Mutations in a nanobody modelled against a DUF2132 domain-containing protein

The surface covered by the binder in this study was a largely helical patch of a DUF2132 domain-containing protein, where two helical stretches meet at a short turn and present a mixture of aliphatic, aromatic and acidic side chains. The binder was a nanobody of 125 residues. All structures and binding effects described here came from computation, and none was measured.

Target sequence: MPEFRSKDPLHGVTLERILVELVEFYGWEELARRVNVRVFQHDPTVPSGLKFLRKTPWAREKVEQLYRHMLREHPR

Starting nanobody sequence: QVQLVESGGGLVQAGGSLRLSCAASGRTSSLNRMGWFRQAPGKEREFVAAINLQVGRTYYADSVKGRFTISRDNAKNTVYLQMNSLKPEDTAVYYCAAQRAGRPSVRSPDDYDYWGQGTQVTVSS

Predicted complex (target, then binder):
């Protein structure tokens, strides 16, 4: 399913893909420090993180901003 | 602040198997990936395999794919390298290495923050 077009250059990138890539790059400990949500601190998993992010718009926005930051600083 | 100790090296006939272990101690919660590099006499250190400690993703050099398997036991802060179908070309000192979060390269030794002392693997014809 295509996402709505936005000013975000990440159009078409799923939230799940974003979270997996952030965890692969930062690890849960550093990710928890940068986004500072409890779901990332205690026995975090991708499914539990996604569930939280989908219902928590401010946290999702922080995760998406961190992903853009990661891509800017470490181009593929 | 992180120490890595390898074990399991030795002499083995071609076609044989060895299992290397690397135990990490100290501030291990800061580690993101662990892996193995090797260096044969007169050659540069080369990437062998790595595992992401957070998600379990594995990475292999083309020369070892299908023969070597990296795995982890996070409860013991230990990674293992199972080496099967060994060839004389696998003869080298094998180094365990670990990197903290935020390092961009899995395969470059320059991005690894901690190193073990190495363990010799010798594969005879």
């Amino acid at each position: 399913m295509p996402e709505f077009r936005s000013k975000d250059p990440l159009h078409g990138v799923t939230l799940e893909r974003i979270l997996v890539e952030l965890v692969e790059f930062y690890g849960w400990e550093e990710l928890a420090r940068r986004v500072n949500v409890r779901v990332f601190q205690h026995d975090p998993t991708v499914p539990s993180g996604l569930k939280f992010l989908r219902k928590t718009p401010w946290a999702r926005e922080k995760v998406e901003q961190l992903y853009r930051h990661m891509l800017r600083e470490h181009p593929r | 602040q992180v120490q890595l100790v390898e074990s399991g090296g030795g002499l083995v006939q071609a076609g044989g198997s060895l299992r290397l272990s690397c135990a990490a101690s100290g501030r291990t919660s800061s580690l993101n990936r662990m892996g193995w590099f090797r260096q044969a006499p007169g050659k540069e250190r080369e990437f062998v395999a790595a595992i992401n400690l957070q998600v379990g993703r594995t990475y292999y050099a083309d020369s070892v794919k299908g023969r070597f398997t990296i795995s982890r036991d996070n409860a013991k802060n230990t990674v293992y390298l199972q080496m099967n179908s060994l060839k004389p070309e696998d003869t080298a000192v094998y180094y365990c290495a670990a990197q903290r979060a935020g390092r961009p390269s899995v395969r470059s030794p320059d991005d690894y923050d901690y190193w073990g002392q190495g363990t010799q693997v010798t594969v005879s014809s």

Residues were numbered sequentially along each chain, without an antibody numbering scheme. Each variant was made from, and compared with, the best design up to that point, called the parent sequence. The starting nanobody could not be placed on the target with confidence, so its contacts were unknown.

The first variant, Gly102Tyr in the nanobody's CDR3 loop, was predicted to impair binding. It exchanged a flexible residue with no side chain for a large aromatic one. Neither parent nor variant had a reliable position on the target, and no contact could account for the decline.

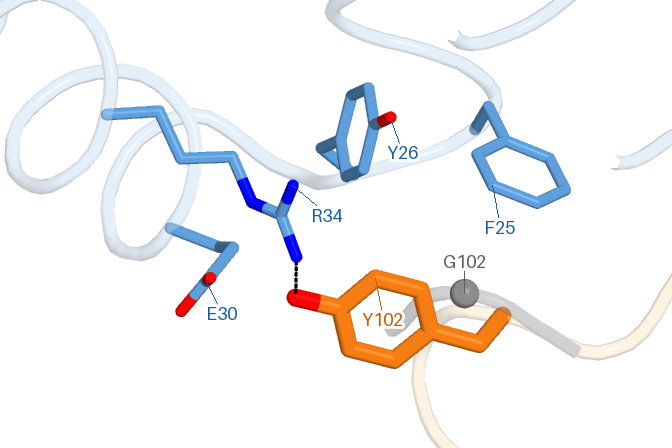
Gly102Tyr near target Phe25, Tyr26, Glu30 and Arg34, with the old side chain in gray, the new one in orange and target residues in blue, as in all close-ups. Throughout, dashed lines are the polar contacts of just the one model drawn; the text counts only contacts that most of the models share.

With Gly102Phe, predicted binding was also weaker. The complex remained uncertain, but because phenylalanine lacks the hydroxyl of tyrosine, that group was unlikely to have been the sole problem in the preceding variant.

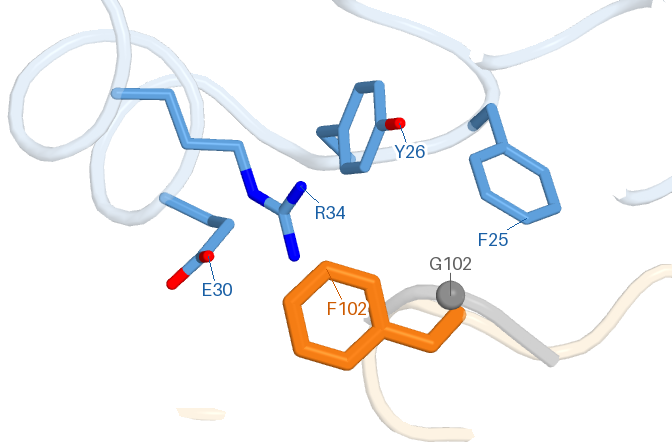
Gly102Phe with target Phe25, Tyr26, Glu30 and Arg34.

Arg103Met, at the next CDR3 position, left predicted binding essentially unchanged. Removing the positive charge while keeping a long side chain did not yield a dependable model of the complex.

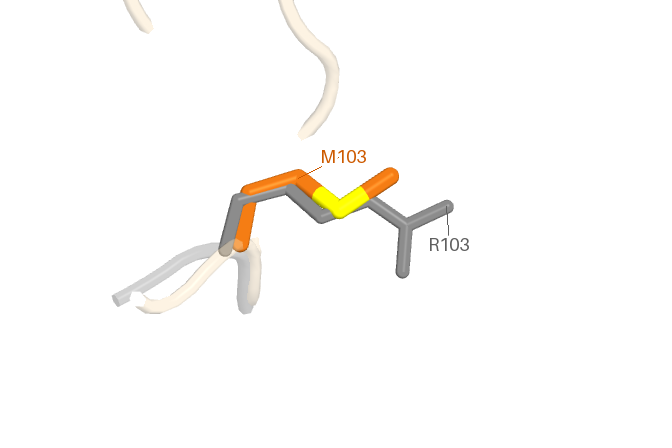
Arg103Met, with no target residue near enough to be drawn.

The predicted effect of Pro104Leu, also in CDR3, was negative. Proline restricts the backbone, so its replacement may have loosened the loop, although there was still no defined interface against which to check this.

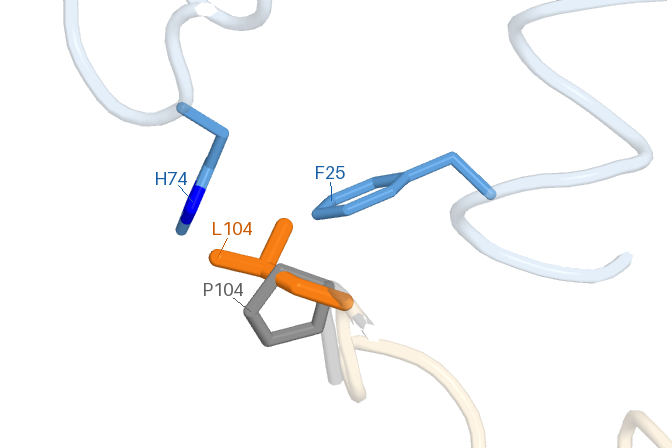
Pro104Leu with target Phe25 and His74.

Gln54Asn and Arg57Ile, introduced together in CDR2, were predicted to improve binding, and the double mutant became the parent sequence. The nanobody now had a credible position on the target. Asn54 lay against target Gly27 and Trp28 and formed a hydrogen bond to the Trp28 backbone, while Ile57 only grazed target Val20 and Glu24. The shorter amide may have suited the turn, and isoleucine the nonpolar helix face, but neither mutation was tested alone and the gain belonged to the pair.

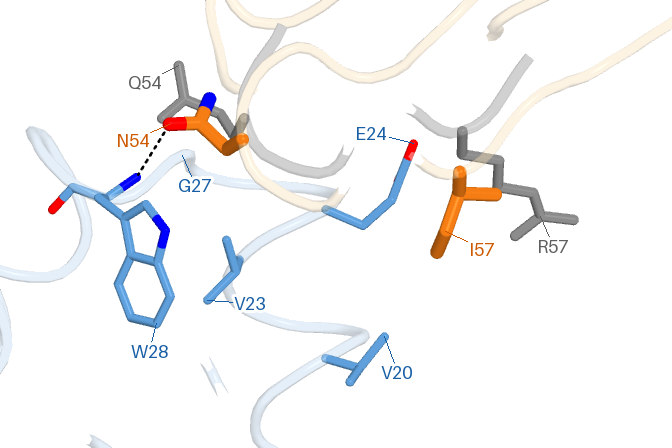
Gln54Asn and Arg57Ile with target Val20, Val23, Glu24, Gly27 and Trp28.

The CDR1 variant Asn32Lys was predicted to bind far worse than this new parent. Asn32 had been hydrogen bonded to the backbone of target Glu24 and Phe25, and with lysine the complex could no longer be modelled reliably. Backbone carbonyls at the end of a helix are good partners for a short amide, and lysine was probably too long and mobile to meet them in the same way.

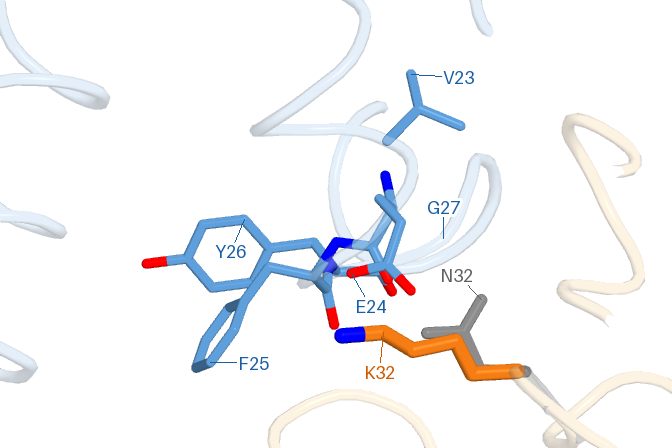
Arg33Asn's neighbour position is not shown in this view of Asn32Lys.

Combining Arg33Asn in CDR1 with Val55Lys in CDR2 made predicted binding much weaker. In the parent, Arg33 formed a salt bridge with target Glu24, and Val55 rested on target Val23 and Glu24. The variant, which had no trustworthy binding position, both removed the charge from that salt bridge and put a charge in place of a nonpolar contact. Either change could have been responsible.

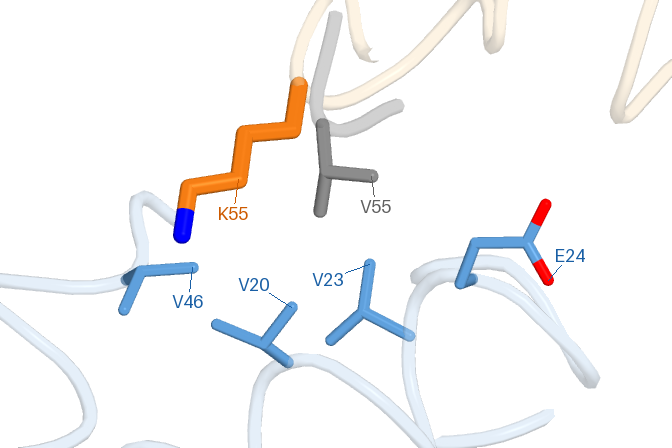
Val55Lys, superimposed on the parent's binding position, with target Val20, Val23, Glu24 and Val46.

Ala101Phe, in CDR3, had a strongly negative predicted effect. The alanine had sat against target Tyr26, whereas the phenylalanine variant could not be positioned with confidence. A space that accepted a methyl group was presumably too tight for a ring.

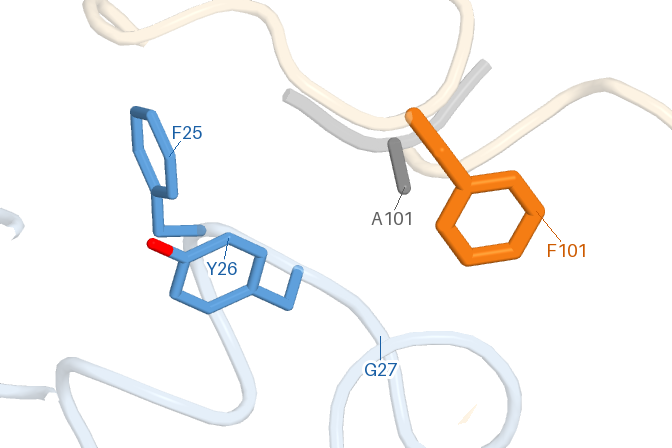
Ala101Phe with target Phe25, Tyr26 and Gly27.

Ala101Val was predicted to impair binding as well, though less severely. Valine kept the contact with target Tyr26, so no lost interaction explained the result. Together with the phenylalanine variant, it suggested a penalty that grew with side-chain size.

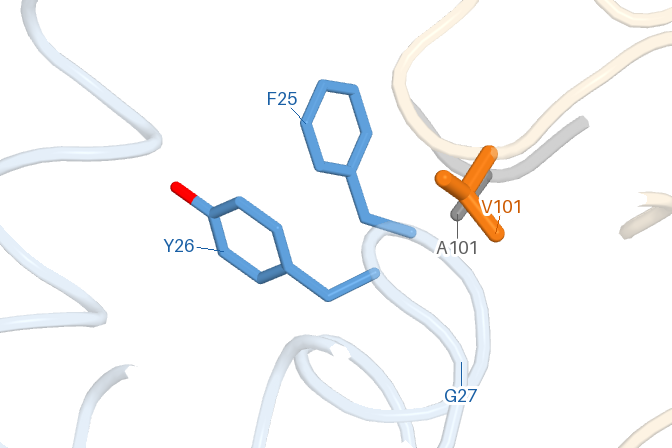
Ala101Val with target Phe25, Tyr26 and Gly27.

Gly102Tyr, made this time on the parent carrying Asn54 and Ile57, produced no appreciable change in predicted binding and was not retained. The backbone hydrogen bond from position 102 to the backbone of target Phe25 persisted. The tyrosine added contacts with target Phe25, Tyr26 and Glu30, including a hydrogen bond to Glu30, while nanobody Asn54 lost touch with target Gly27. The cost of accommodating the ring may have cancelled what it gained.

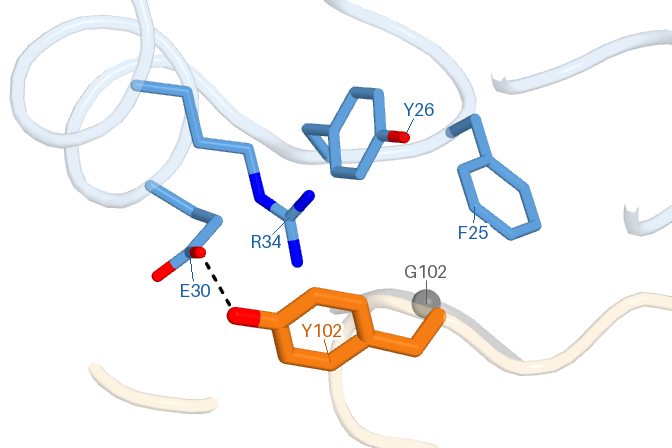
Gly102Tyr in the Asn54 and Ile57 background, with target Phe25, Tyr26, Glu30 and Arg34.

For Arg33Lys, predicted binding was far weaker. Although the positive charge was preserved, the well-defined complex containing the salt bridge to target Glu24 was lost. Charge alone thus seemed insufficient. Arginine reaches further than lysine, and its flat guanidinium group can donate hydrogen bonds in several directions.

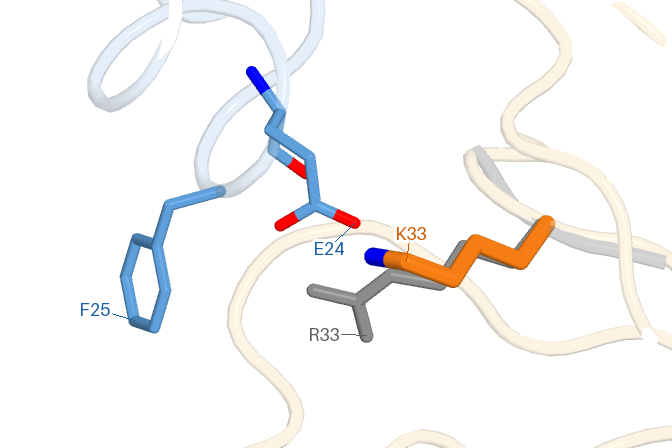
Arg33Lys, superimposed on the parent's binding position, with target Glu24 and Phe25.

Gly102Ala was predicted to improve binding greatly and was carried forward in the parent sequence. Alanine maintained the backbone hydrogen bond with target Phe25 and added nonpolar contact with Phe25 and Tyr26, and nanobody Pro104 came to rest against target His74. A methyl group apparently reached this aromatic pair without the bulk of the rings tried earlier. It may also have steadied the loop, since alanine allows fewer backbone conformations than glycine.

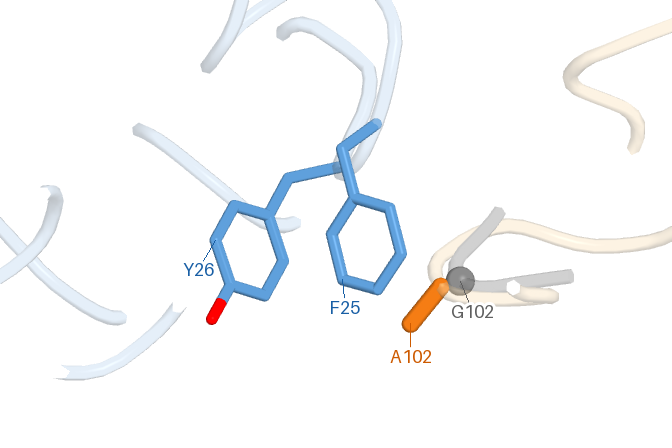
Gly102Ala with target Phe25 and Tyr26.

Arg33Asn, now tested alone, was predicted to bind much worse. A short, neutral amide could not reproduce the salt bridge to target Glu24, and the nanobody's placement again became uncertain. This mutation could therefore have accounted for the earlier double mutant's decline, which left the effect of Val55Lys unresolved.

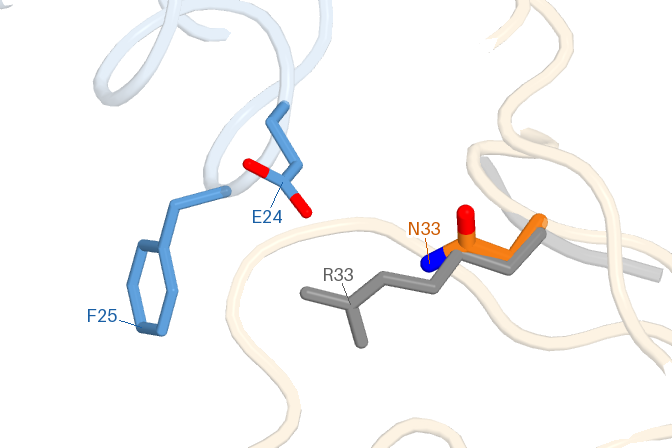
Arg33Asn with target Glu24 and Phe25.

The predicted effect of Asn32Trp was large and negative. The hydrogen bonds from Asn32 to the backbone of target Glu24 and Phe25 gave way to a complex with no reliable arrangement. Both a long charged residue and a broad aromatic one had now fared badly here, consistent with a close-fitting site suited to a compact polar group.

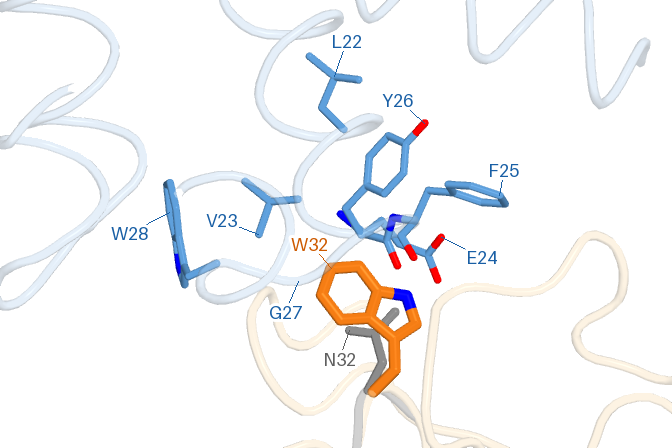
Asn32Trp, superimposed on the parent's binding position, with target residues Leu22 to Trp28.

With Ala101Gly, predicted binding was stronger, and the mutation joined the parent sequence. Where alanine had pressed on target Tyr26, glycine only brushed Phe25 and Tyr26. Elsewhere in the nanobody, Asn32 gained contact with target Gly27 as Asn54 lost it, and Arg33 acquired a hydrogen bond to the backbone of target Glu24. Removing the methyl group may have let CDR1 settle more closely onto the helix end. This agreed with the size trend at position 101, where glycine was preferred to alanine, and alanine to valine and phenylalanine.

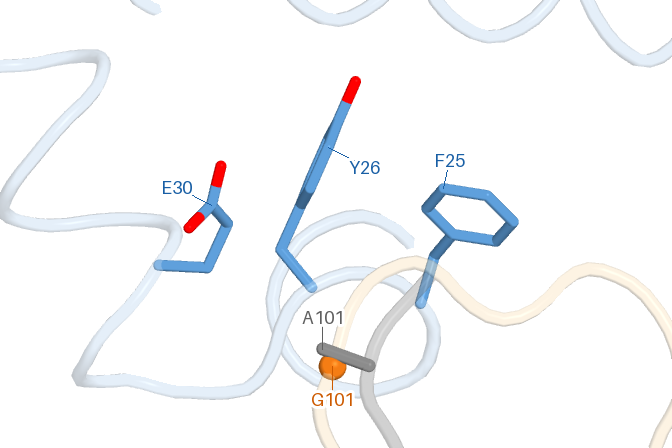
Ala101Gly with target Phe25, Tyr26 and Glu30.

Asn52Ala, in CDR2, was neutral in its predicted effect, and asparagine was kept. Asn52 had formed hydrogen bonds with both the side chain and the backbone of target Glu24, whereas alanine merely lay against that residue. Nanobody Arg33 also lost its hydrogen bond to the Glu24 backbone, while Asn32 gained one to the backbone of target Gly27. That rearrangement may have compensated, or the Asn52 bonds may have offered little over hydrogen bonding to water.

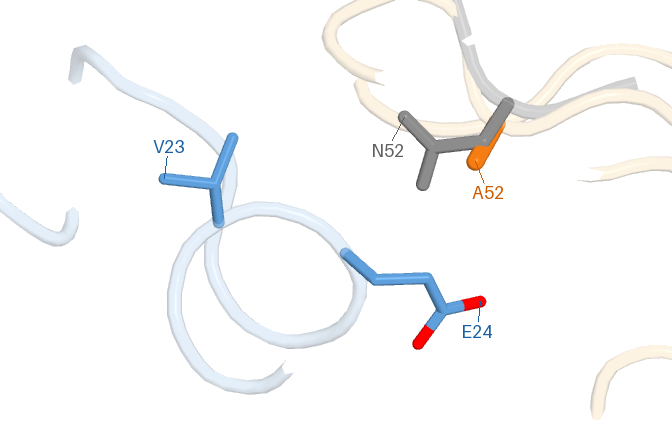
Asn52Ala with target Val23 and Glu24.

Asn54Val was predicted to impair binding severely. Valine preserved the contact with target Trp28 and added one with Val23, although nanobody Asn32 no longer touched target Gly27. These modest changes did not explain so large a decline. One possibility was that a β-branched residue strained a CDR2 turn that asparagine could adopt easily.

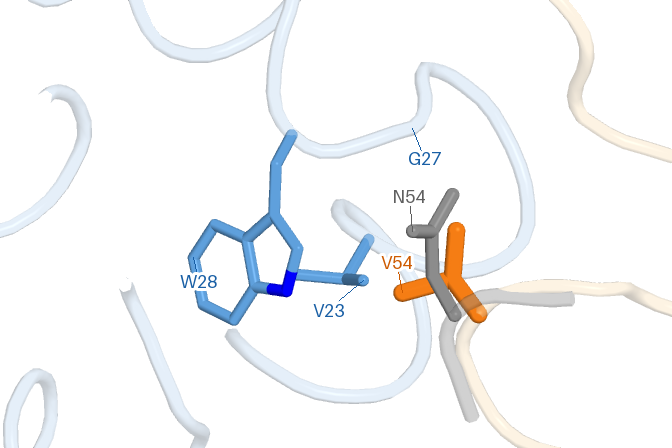
Asn54Val with target Val23, Gly27 and Trp28.

Predicted binding was about the same after Ser29Ala in CDR1, and the parent was retained. The hydrogen bond from nanobody Ser29 to target Glu29 was reduced to a glancing contact. That bond evidently contributed little, perhaps because water could satisfy both partners equally well.

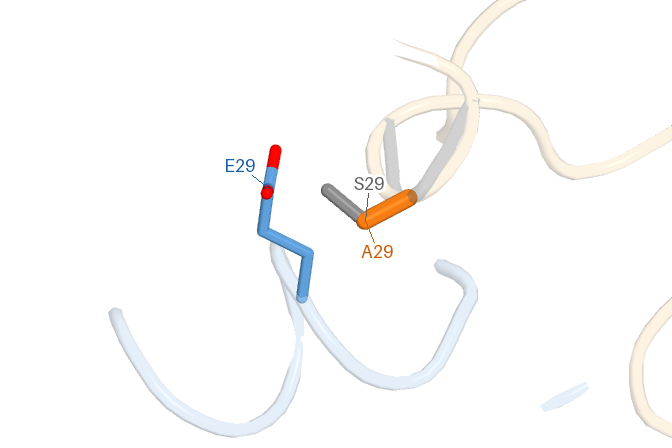
Nanobody Ser29Ala with target Glu29.

The best design overall therefore carried Gln54Asn, Arg57Ile, Ala101Gly and Gly102Ala. It was predicted to bind far better than the starting nanobody, and its interface was modelled with confidence.

Final nanobody sequence: QVQLVESGGGLVQAGGSLRLSCAASGRTSSLNRMGWFRQAPGKEREFVAAINLNVGITYYADSVKGRFTISRDNAKNTVYLQMNSLKPEDTAVYYCAAQRGARPSVRSPDDYDYWGQGTQVTVSS

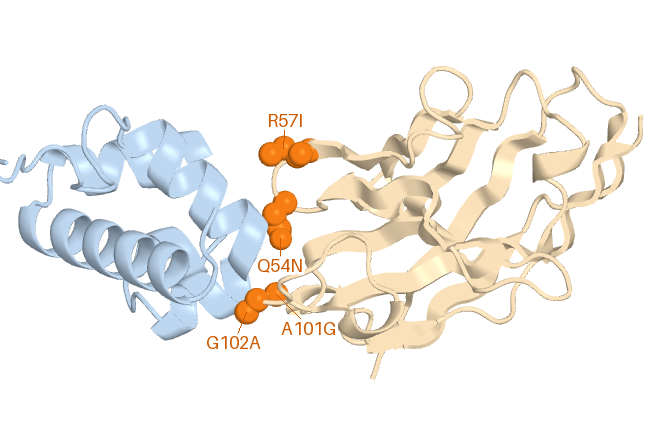
The complete final complex, with the target in pale blue, the nanobody in pale orange and the side chains that differ from the start as orange spheres.

Taken together, the predictions favored a binder that fitted closely around target residues Val23 to Glu29. Target Glu24 called for arginine at nanobody position 33, where neither lysine nor asparagine sufficed, and the backbone of target Glu24 and Phe25 suited the compact amide of Asn32. Against target Phe25 and Tyr26, the preferred CDR3 residues were glycine at 101 and alanine at 102, the latter supplying a backbone hydrogen bond and a small nonpolar contact. Beside target Trp28, asparagine was favored over valine at position 54, having entered the design together with Ile57.

Other modelled contacts were less well established. Nanobody Val55 covered target Val23 and Glu24, Tyr59 formed a hydrogen bond to target Glu24, and Arg27 made a salt bridge with target Glu29, but none was tested individually. The side-chain hydrogen bonds of nanobody Ser29 and Asn52 could each be given up at little predicted cost. The predictions argued against replacing Arg33, placing long or bulky residues at 32, adding bulk at 101 or putting valine at 54, and they showed no advantage for an aromatic ring at 102.